# Edits to an antibody Fv against a RelE/ParE family toxin

The target was a RelE/ParE family toxin from a type II toxin-antitoxin system of Bacteroidota. The modelled site combined its N-terminus, a helix and the following loop, and nearby strand residues.

Target sequence: MSFEVIALRPFQRDLKRLLKKYPSLKKDVATLGAVLERDPFIGKSLGKDCYKVRLSITSKGRGKSGGGRVITHVHVAGDTVHLLALYDKAERDTLSDKELEQLLSWIPA

Starting Fv: VH: QVQLQQWGAGLLKPSETLSLTCAVYGGSISGKINSWIRQPPGKGLEWIGEIQRDLSILYNPSLKSRVTMSVDTSKNQFSLKVSSVTAADTAVYFCARTESARTGTMVWGKGTTVTVSS VL: QSVLTQPPSASGTPGQRVSISCSGSSSNIGGNVVWWYQQLPGTAPKLLIFRNNQRPSGVPDRFSGSKSGTSASLAISGLRSEDEADYYCAATDLNTGALVFGTGTKVTVL

Computed backbone of the complex, before any changes:
Amino acid sequence: MSFEVIALRPFQRDLKRLLKKYPSLKKDVATLGAVLERDPFIGKSLGKDCYKVRLSITSKGRGKSGGGRVITHVHVAGDTVHLLALYDKAERDTLSDKELEQLLSWIPA
Amino acid sequence: QVQLQQWGAGLLKPSETLSLTCAVYGGSISGKINSWIRQPPGKGLEWIGEIQRDLSILYNPSLKSRVTMSVDTSKNQFSLKVSSVTAADTAVYFCARTESARTGTMVWGKGTTVTVSS
Amino acid sequence: QSVLTQPPSASGTPGQRVSISCSGSSSNIGGNVVWWYQQLPGTAPKLLIFRNNQRPSGVPDRFSGSKSGTSASLAISGLRSEDEADYYCAATDLNTGALVFGTGTKVTVL
């Protein structure tokens, strides 16, 4: 069984904000979603079944292909990947443990 | 236990359309990733594209303008078309299915040899 | 760009260890997981390694994988005549979402 990819509300809010700056992001996120259905465990582990995944932002140009980051959570028992957060690498490099815990509260029980 | 059977025309002339079909037995097409992969004679594997669990399709960008993939859920089959073929499209074409991304389990068809005459 | 480079061949005698390299980039191996496939003559490929170093059920533990930076390696310890096959690495290109196969390595058992 392949994994279902679900964008949670915090991620949707991030996407809406960043779309103003990067018009390609809707397609770029869809491409990452397809990758995650194939490869749910990609990226750097942050613990708590969460990963920091590189996102190519096409409208940022060629030299900045690794300019976005997505925080995921892999729910293995439910075959589900949750998209928790999306940010521009220029905004931040990673999340604090406290920020990650806040995002995890959005995952349905 | 899932099995794949594939068929289609094996000999084509340049400019024709390649059409291949893959049937899934022992499982449903939906909810899994189903893909096409080809291998030119004496060369390596090339991923053509895949049908996602929600039936959306992702294509190899270098082939996208000539390739169409489709699903017939009532027959539990998925298909590949490659338009305007040339000798460079001569290859063995495999359908494949990812049973589990968790364990990496895949099932492959036996392959269909396609030759495009020069 | 979207090419994973492998040596075209490798060889060993029975019982030896053979290693196969796979060189990529930050957009594929560096940012993603690596798969390895075995293709016996006249057959479809078989998954040998997933998630860089995990073996599917039924794959012997003499096959092992590793990844470092933008490169990956498959090792076959205790080489056997049935290991004579073509071996391909694969990774997803994060820019395009495409699955990219390596150039392939023919392993010959002497």

All structures and outcomes were computational predictions, unconfirmed by experiment. Numbering runs sequentially along each chain. Binder residues are labelled heavy or light, and unlabelled residues belong to the target.

Initially, the heavy chain met M1, S2 and F3, the light chain met F41, I42, R54 and S56, and both converged on R38. Each candidate was compared with its parent, the best design up to that point.

## Light T92V

This CDR-L3 edit underperformed in silico. Light T92 had packed against V35 and hydrogen-bonded to R38 and D39. Valine has a similar shape but no hydroxyl, suggesting that those bonds mattered in this parent, although the candidate gave no reliable pose to check.

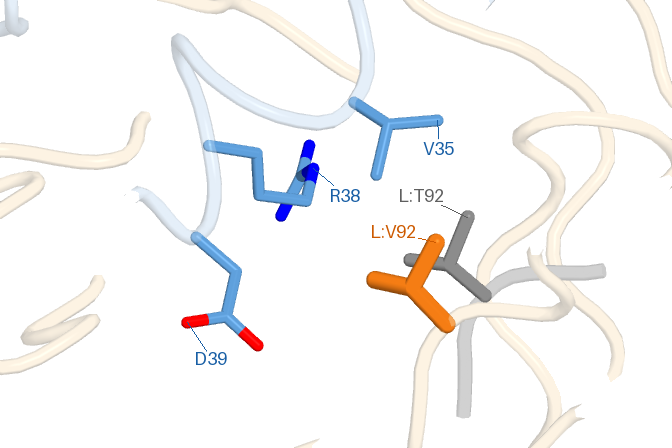
Light T92V beside V35, R38 and D39, with the old side chain gray, the new one orange and target residues blue. Here and below, any dashes link polar atoms that lie close in one sampled model; the text counts only contacts that most of the models share.

## Heavy E99I + light T92W

Computed binding went down. Heavy E99, in CDR-H3, had shared a backbone hydrogen bond with M1. Tryptophan may have crowded the space around light T92, but the pose was uncertain and neither edit was isolated.

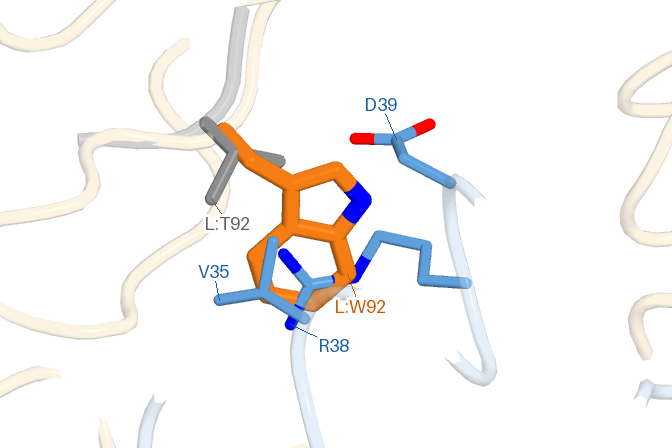
Light T92W, overlaid on the parent's pose, near V35, R38 and D39.

## Light T92Q + light G97D

The pair was predicted to be deleterious. Both original CDR-L3 residues had hydrogen-bonded to R38, the glycine through its backbone. The larger polar replacements might not have fitted, though no dependable structure emerged to show why.

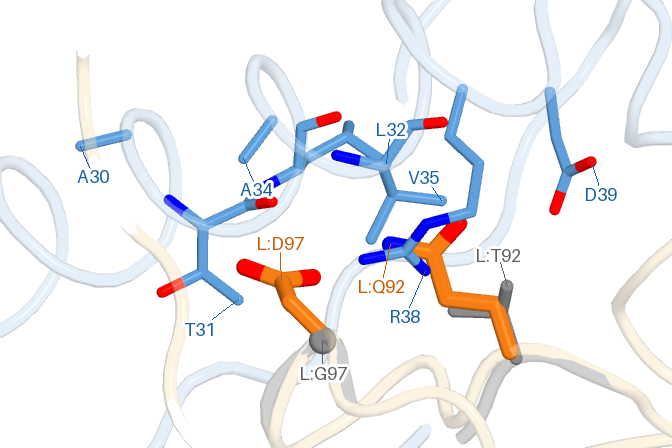
Light T92Q + light G97D, overlaid on the parent's pose, with target residues including V35, R38 and D39.

## Heavy S100I + light T92A

Predicted affinity decreased, so the starting design remained the parent. Heavy S100, in CDR-H3, had only grazed M1, while alanine removed the hydroxyl of light T92. That loss was a plausible cause, but the edits came together and the complex could not be placed confidently.

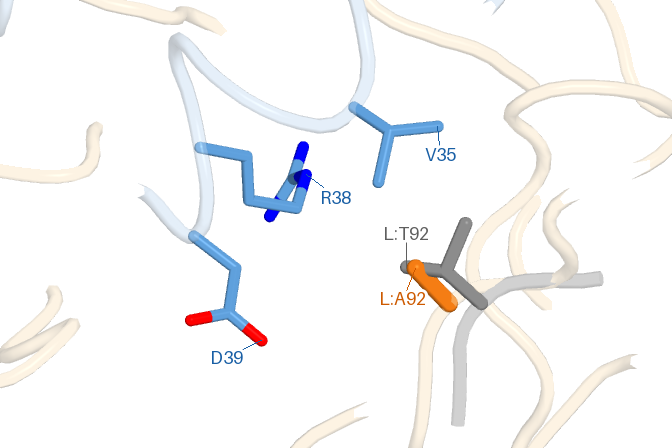
Light T92A with V35, R38 and D39.

## Heavy K32Y

The modelled interface improved greatly, and this candidate became the parent. Both residues at this CDR-H1 position packed against M1, but an aromatic ring probably suited methionine better than a flexible, charged lysine did. New packing also appeared between heavy E50 and R38, heavy L58 and A34, and heavy A101 and S2.

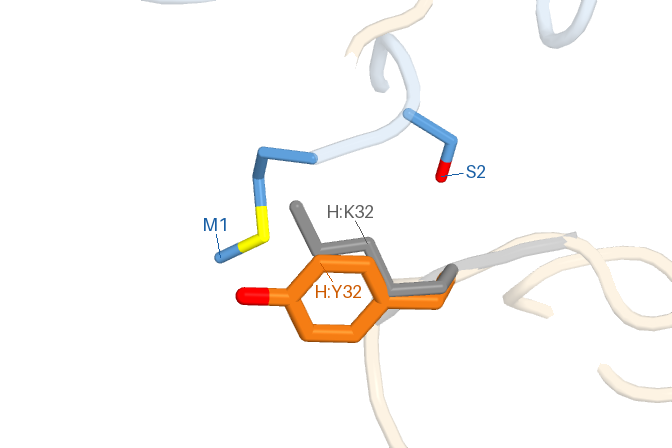
Heavy K32Y next to M1 and S2.

## Light V33N

Computed binding went up, and the edit was carried forward. In the parent, this CDR-L1 valine had merely brushed D39 and F41. Asparagine packed against D39 and hydrogen-bonded to both D39 and the F41 backbone, so its amide apparently satisfied the loop's polar groups. Packing shifted elsewhere, with gains including light L99 against R38 and losses including heavy L58 against A34.

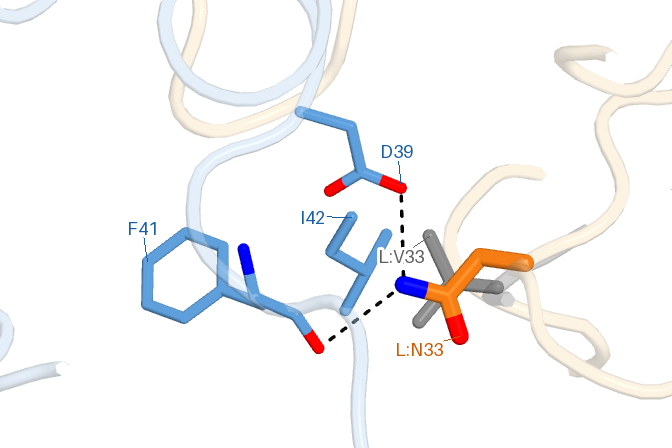
Light V33N beside D39, F41 and I42.

## Light N95E

This edit was predicted to be neutral and was not kept. In CDR-L3, asparagine's hydrogen bond to S56 gave way to glutamate packing on the same residue, suggesting that the bond was replaceable.

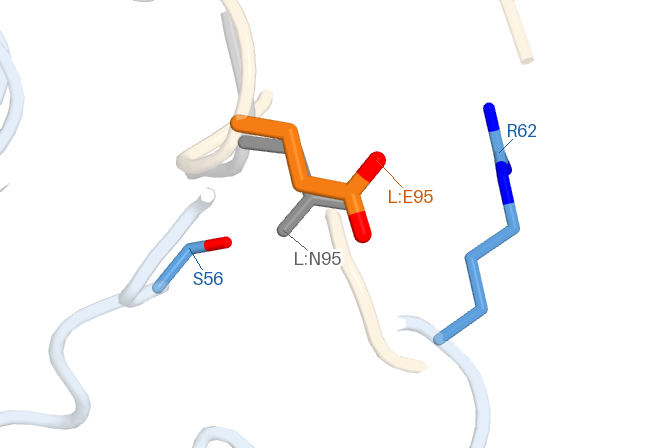
Light N95E near S56 and R62.

## Heavy I33F + heavy R53H

Predicted affinity decreased sharply. In CDR-H1, phenylalanine preserved isoleucine's packing against S2, E37 and R38. In CDR-H2, heavy R53 had stretched across S2, F3, E4 and E37, whereas histidine reached only S2. Light L99 also lost its packing on R38. Removing a long, positive side chain from an acidic patch seemed the likelier cause, though neither edit was tested alone.

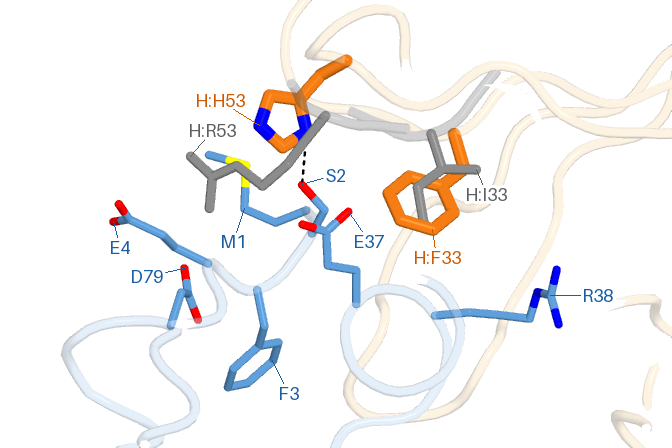
Heavy I33F + heavy R53H with target residues including S2, F3, E4, E37 and R38.

## Heavy I33V

The modelled interface deteriorated. Isoleucine had rested against S2, E37 and R38, but the shorter valine scarcely reached S2. Hydrogen bonds from heavy R53 to S2 and light S26 to R54 disappeared too, so isoleucine's extra carbon may have helped seat the Fv.

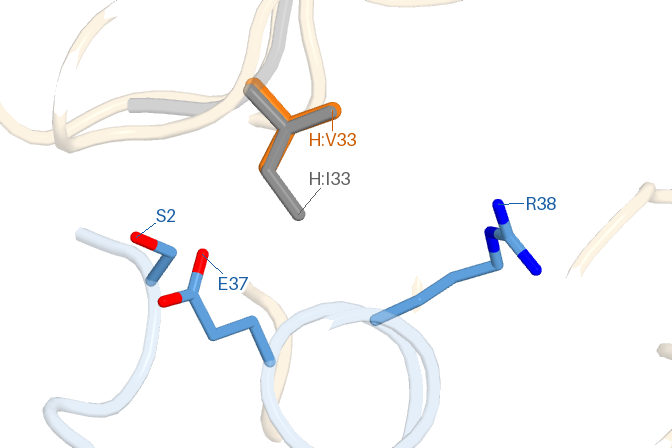
Heavy I33V beside S2, E37 and R38.

## Light L94Y

Computed binding was essentially unchanged, and the parent stayed. This CDR-L3 leucine had packed against V35 and R54. Tyrosine kept R54 and traded V35 for S56 and G66, apparently an even exchange.

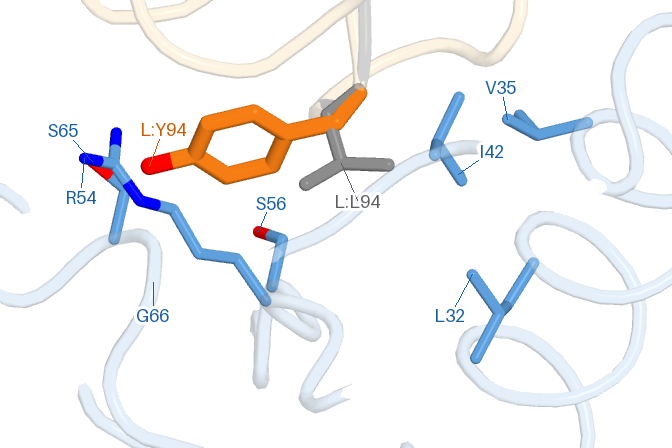
Light L94Y among target residues including V35, R54, S56 and G66.

## Light N32I

The candidate roughly matched its parent in silico and was set aside. In CDR-L1, isoleucine packed against I42, which asparagine had only skimmed. Light L94 lost its contact with V35, possibly cancelling the gain.

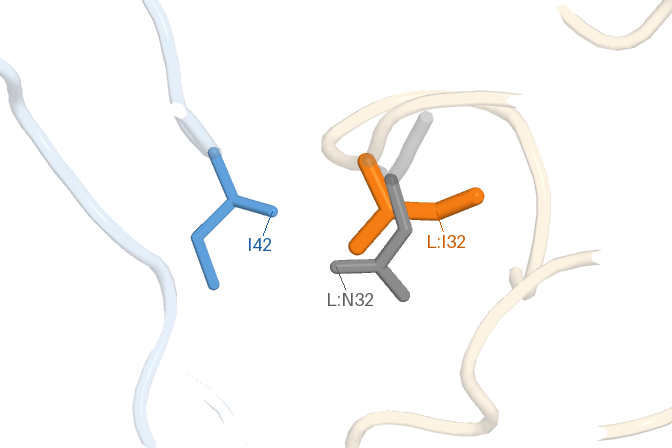
Light N32I next to I42.

## Heavy T98I + light T92G

Predicted affinity increased, and both edits entered the parent. Heavy T98, in CDR-H3, had made no consistent target contact, whereas isoleucine packed against R38. Glycine gave up light T92's packing on V35 and hydrogen bond to R38. Elsewhere, heavy D54 lost a like-charge approach to E37, while packing by heavy R53 on S2 and light W35 on R38 disappeared.

Why was replacing light T92 tolerated here? Light N33 now bonded to D39, and the new isoleucine may have compensated at R38. Neither edit could be credited alone.

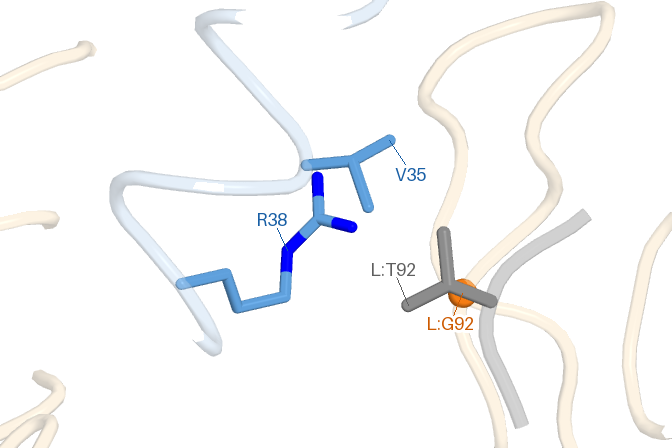
Light T92G with V35 and R38.

## Light N33I

This edit was predicted to be strongly deleterious. Isoleucine packed against D39, F41 and I42 but could not reproduce asparagine's hydrogen bonds, which probably mattered more. Heavy I98 also lost its packing on R38, and heavy A101 its contacts with M1 and S2.

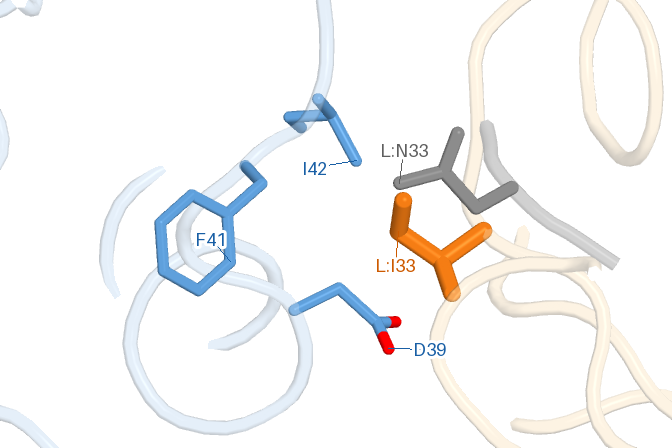
Light N33I near D39, F41 and I42.

## Light A98W

The candidate underperformed in silico. Alanine and tryptophan both made only marginal contact with R38 from CDR-L3, so the contacts did not explain the result.

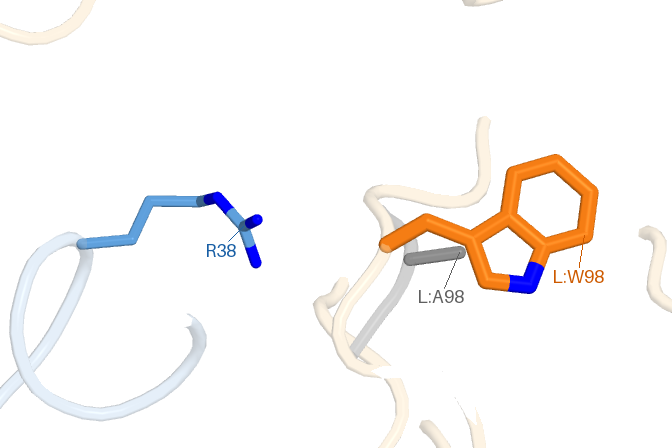
Light A98W beside R38.

## Light N33F

Computed binding went down steeply. Phenylalanine covered D39, F41 and I42 at the cost of asparagine's hydrogen bonds. Although light W35 gained a bond to D39, heavy G31 and heavy I33 lost contacts with S2, and heavy I98 with R38. Valine, isoleucine and phenylalanine together suggested that hydrophobic packing could not replace the amide here.

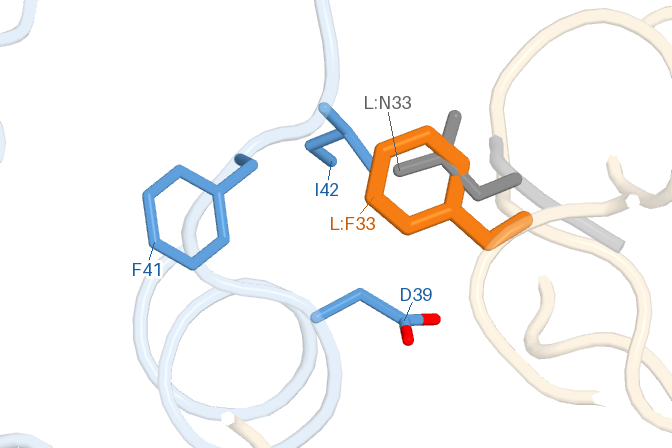
Light N33F with D39, F41 and I42.

## Heavy R102E + light G30L

The modelled interface deteriorated. Heavy R102, in CDR-H3, had packed against F3 and formed a salt bridge with D79, whereas glutamate lay against F41 and V76. In CDR-L1, leucine packed on R54, but the backbone hydrogen bonds from light G30 and light S26 to R54 vanished. Either the charge reversal or the disturbed loop could have been responsible.

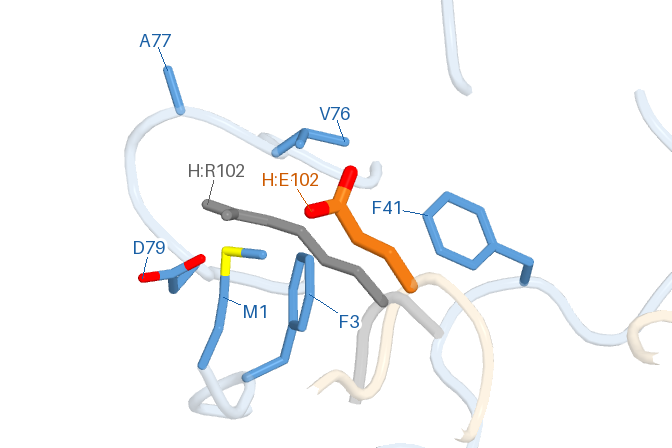
Heavy R102E among target residues including F3, F41, V76 and D79.

## The resulting design and the target's preferences

The best design carried heavy K32Y + heavy T98I + light V33N + light T92G. It far outperformed the start in silico, with a confidently predicted interface.

Its sequence: VH: QVQLQQWGAGLLKPSETLSLTCAVYGGSISGYINSWIRQPPGKGLEWIGEIQRDLSILYNPSLKSRVTMSVDTSKNQFSLKVSSVTAADTAVYFCARIESARTGTMVWGKGTTVTVSS VL: QSVLTQPPSASGTPGQRVSISCSGSSSNIGGNNVWWYQQLPGTAPKLLIFRNNQRPSGVPDRFSGSKSGTSASLAISGLRSEDEADYYCAAGDLNTGALVFGTGTKVTVL

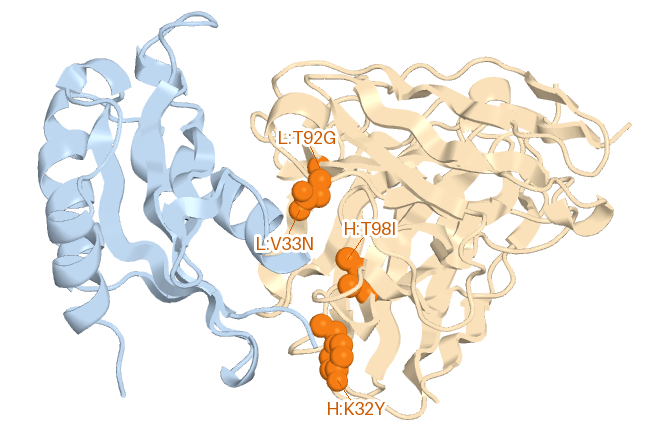
The whole final complex, with the target pale blue, the binder pale orange and side chains that differ from the start as orange spheres.

The predictions most clearly favored an aromatic side chain against M1, supplied by heavy Y32, and a small amide bonding to D39 and the F41 backbone, supplied by light N33. Around R38, they favored the bulk of heavy I33 and the pairing of heavy I98 with light G92, alongside a salt bridge from heavy E50, which was never varied. Long, positive side chains at heavy R53 and heavy R102 appeared to suit E4, E37 and D79, though that evidence came from paired edits.

Light N32, light L94 and light N95 each tolerated the replacement tried. The predictions argued against hydrophobic replacements for light N33, shortening heavy I33, tryptophan in place of light A98, and removing the light T92 hydroxyl without other support for R38 and D39.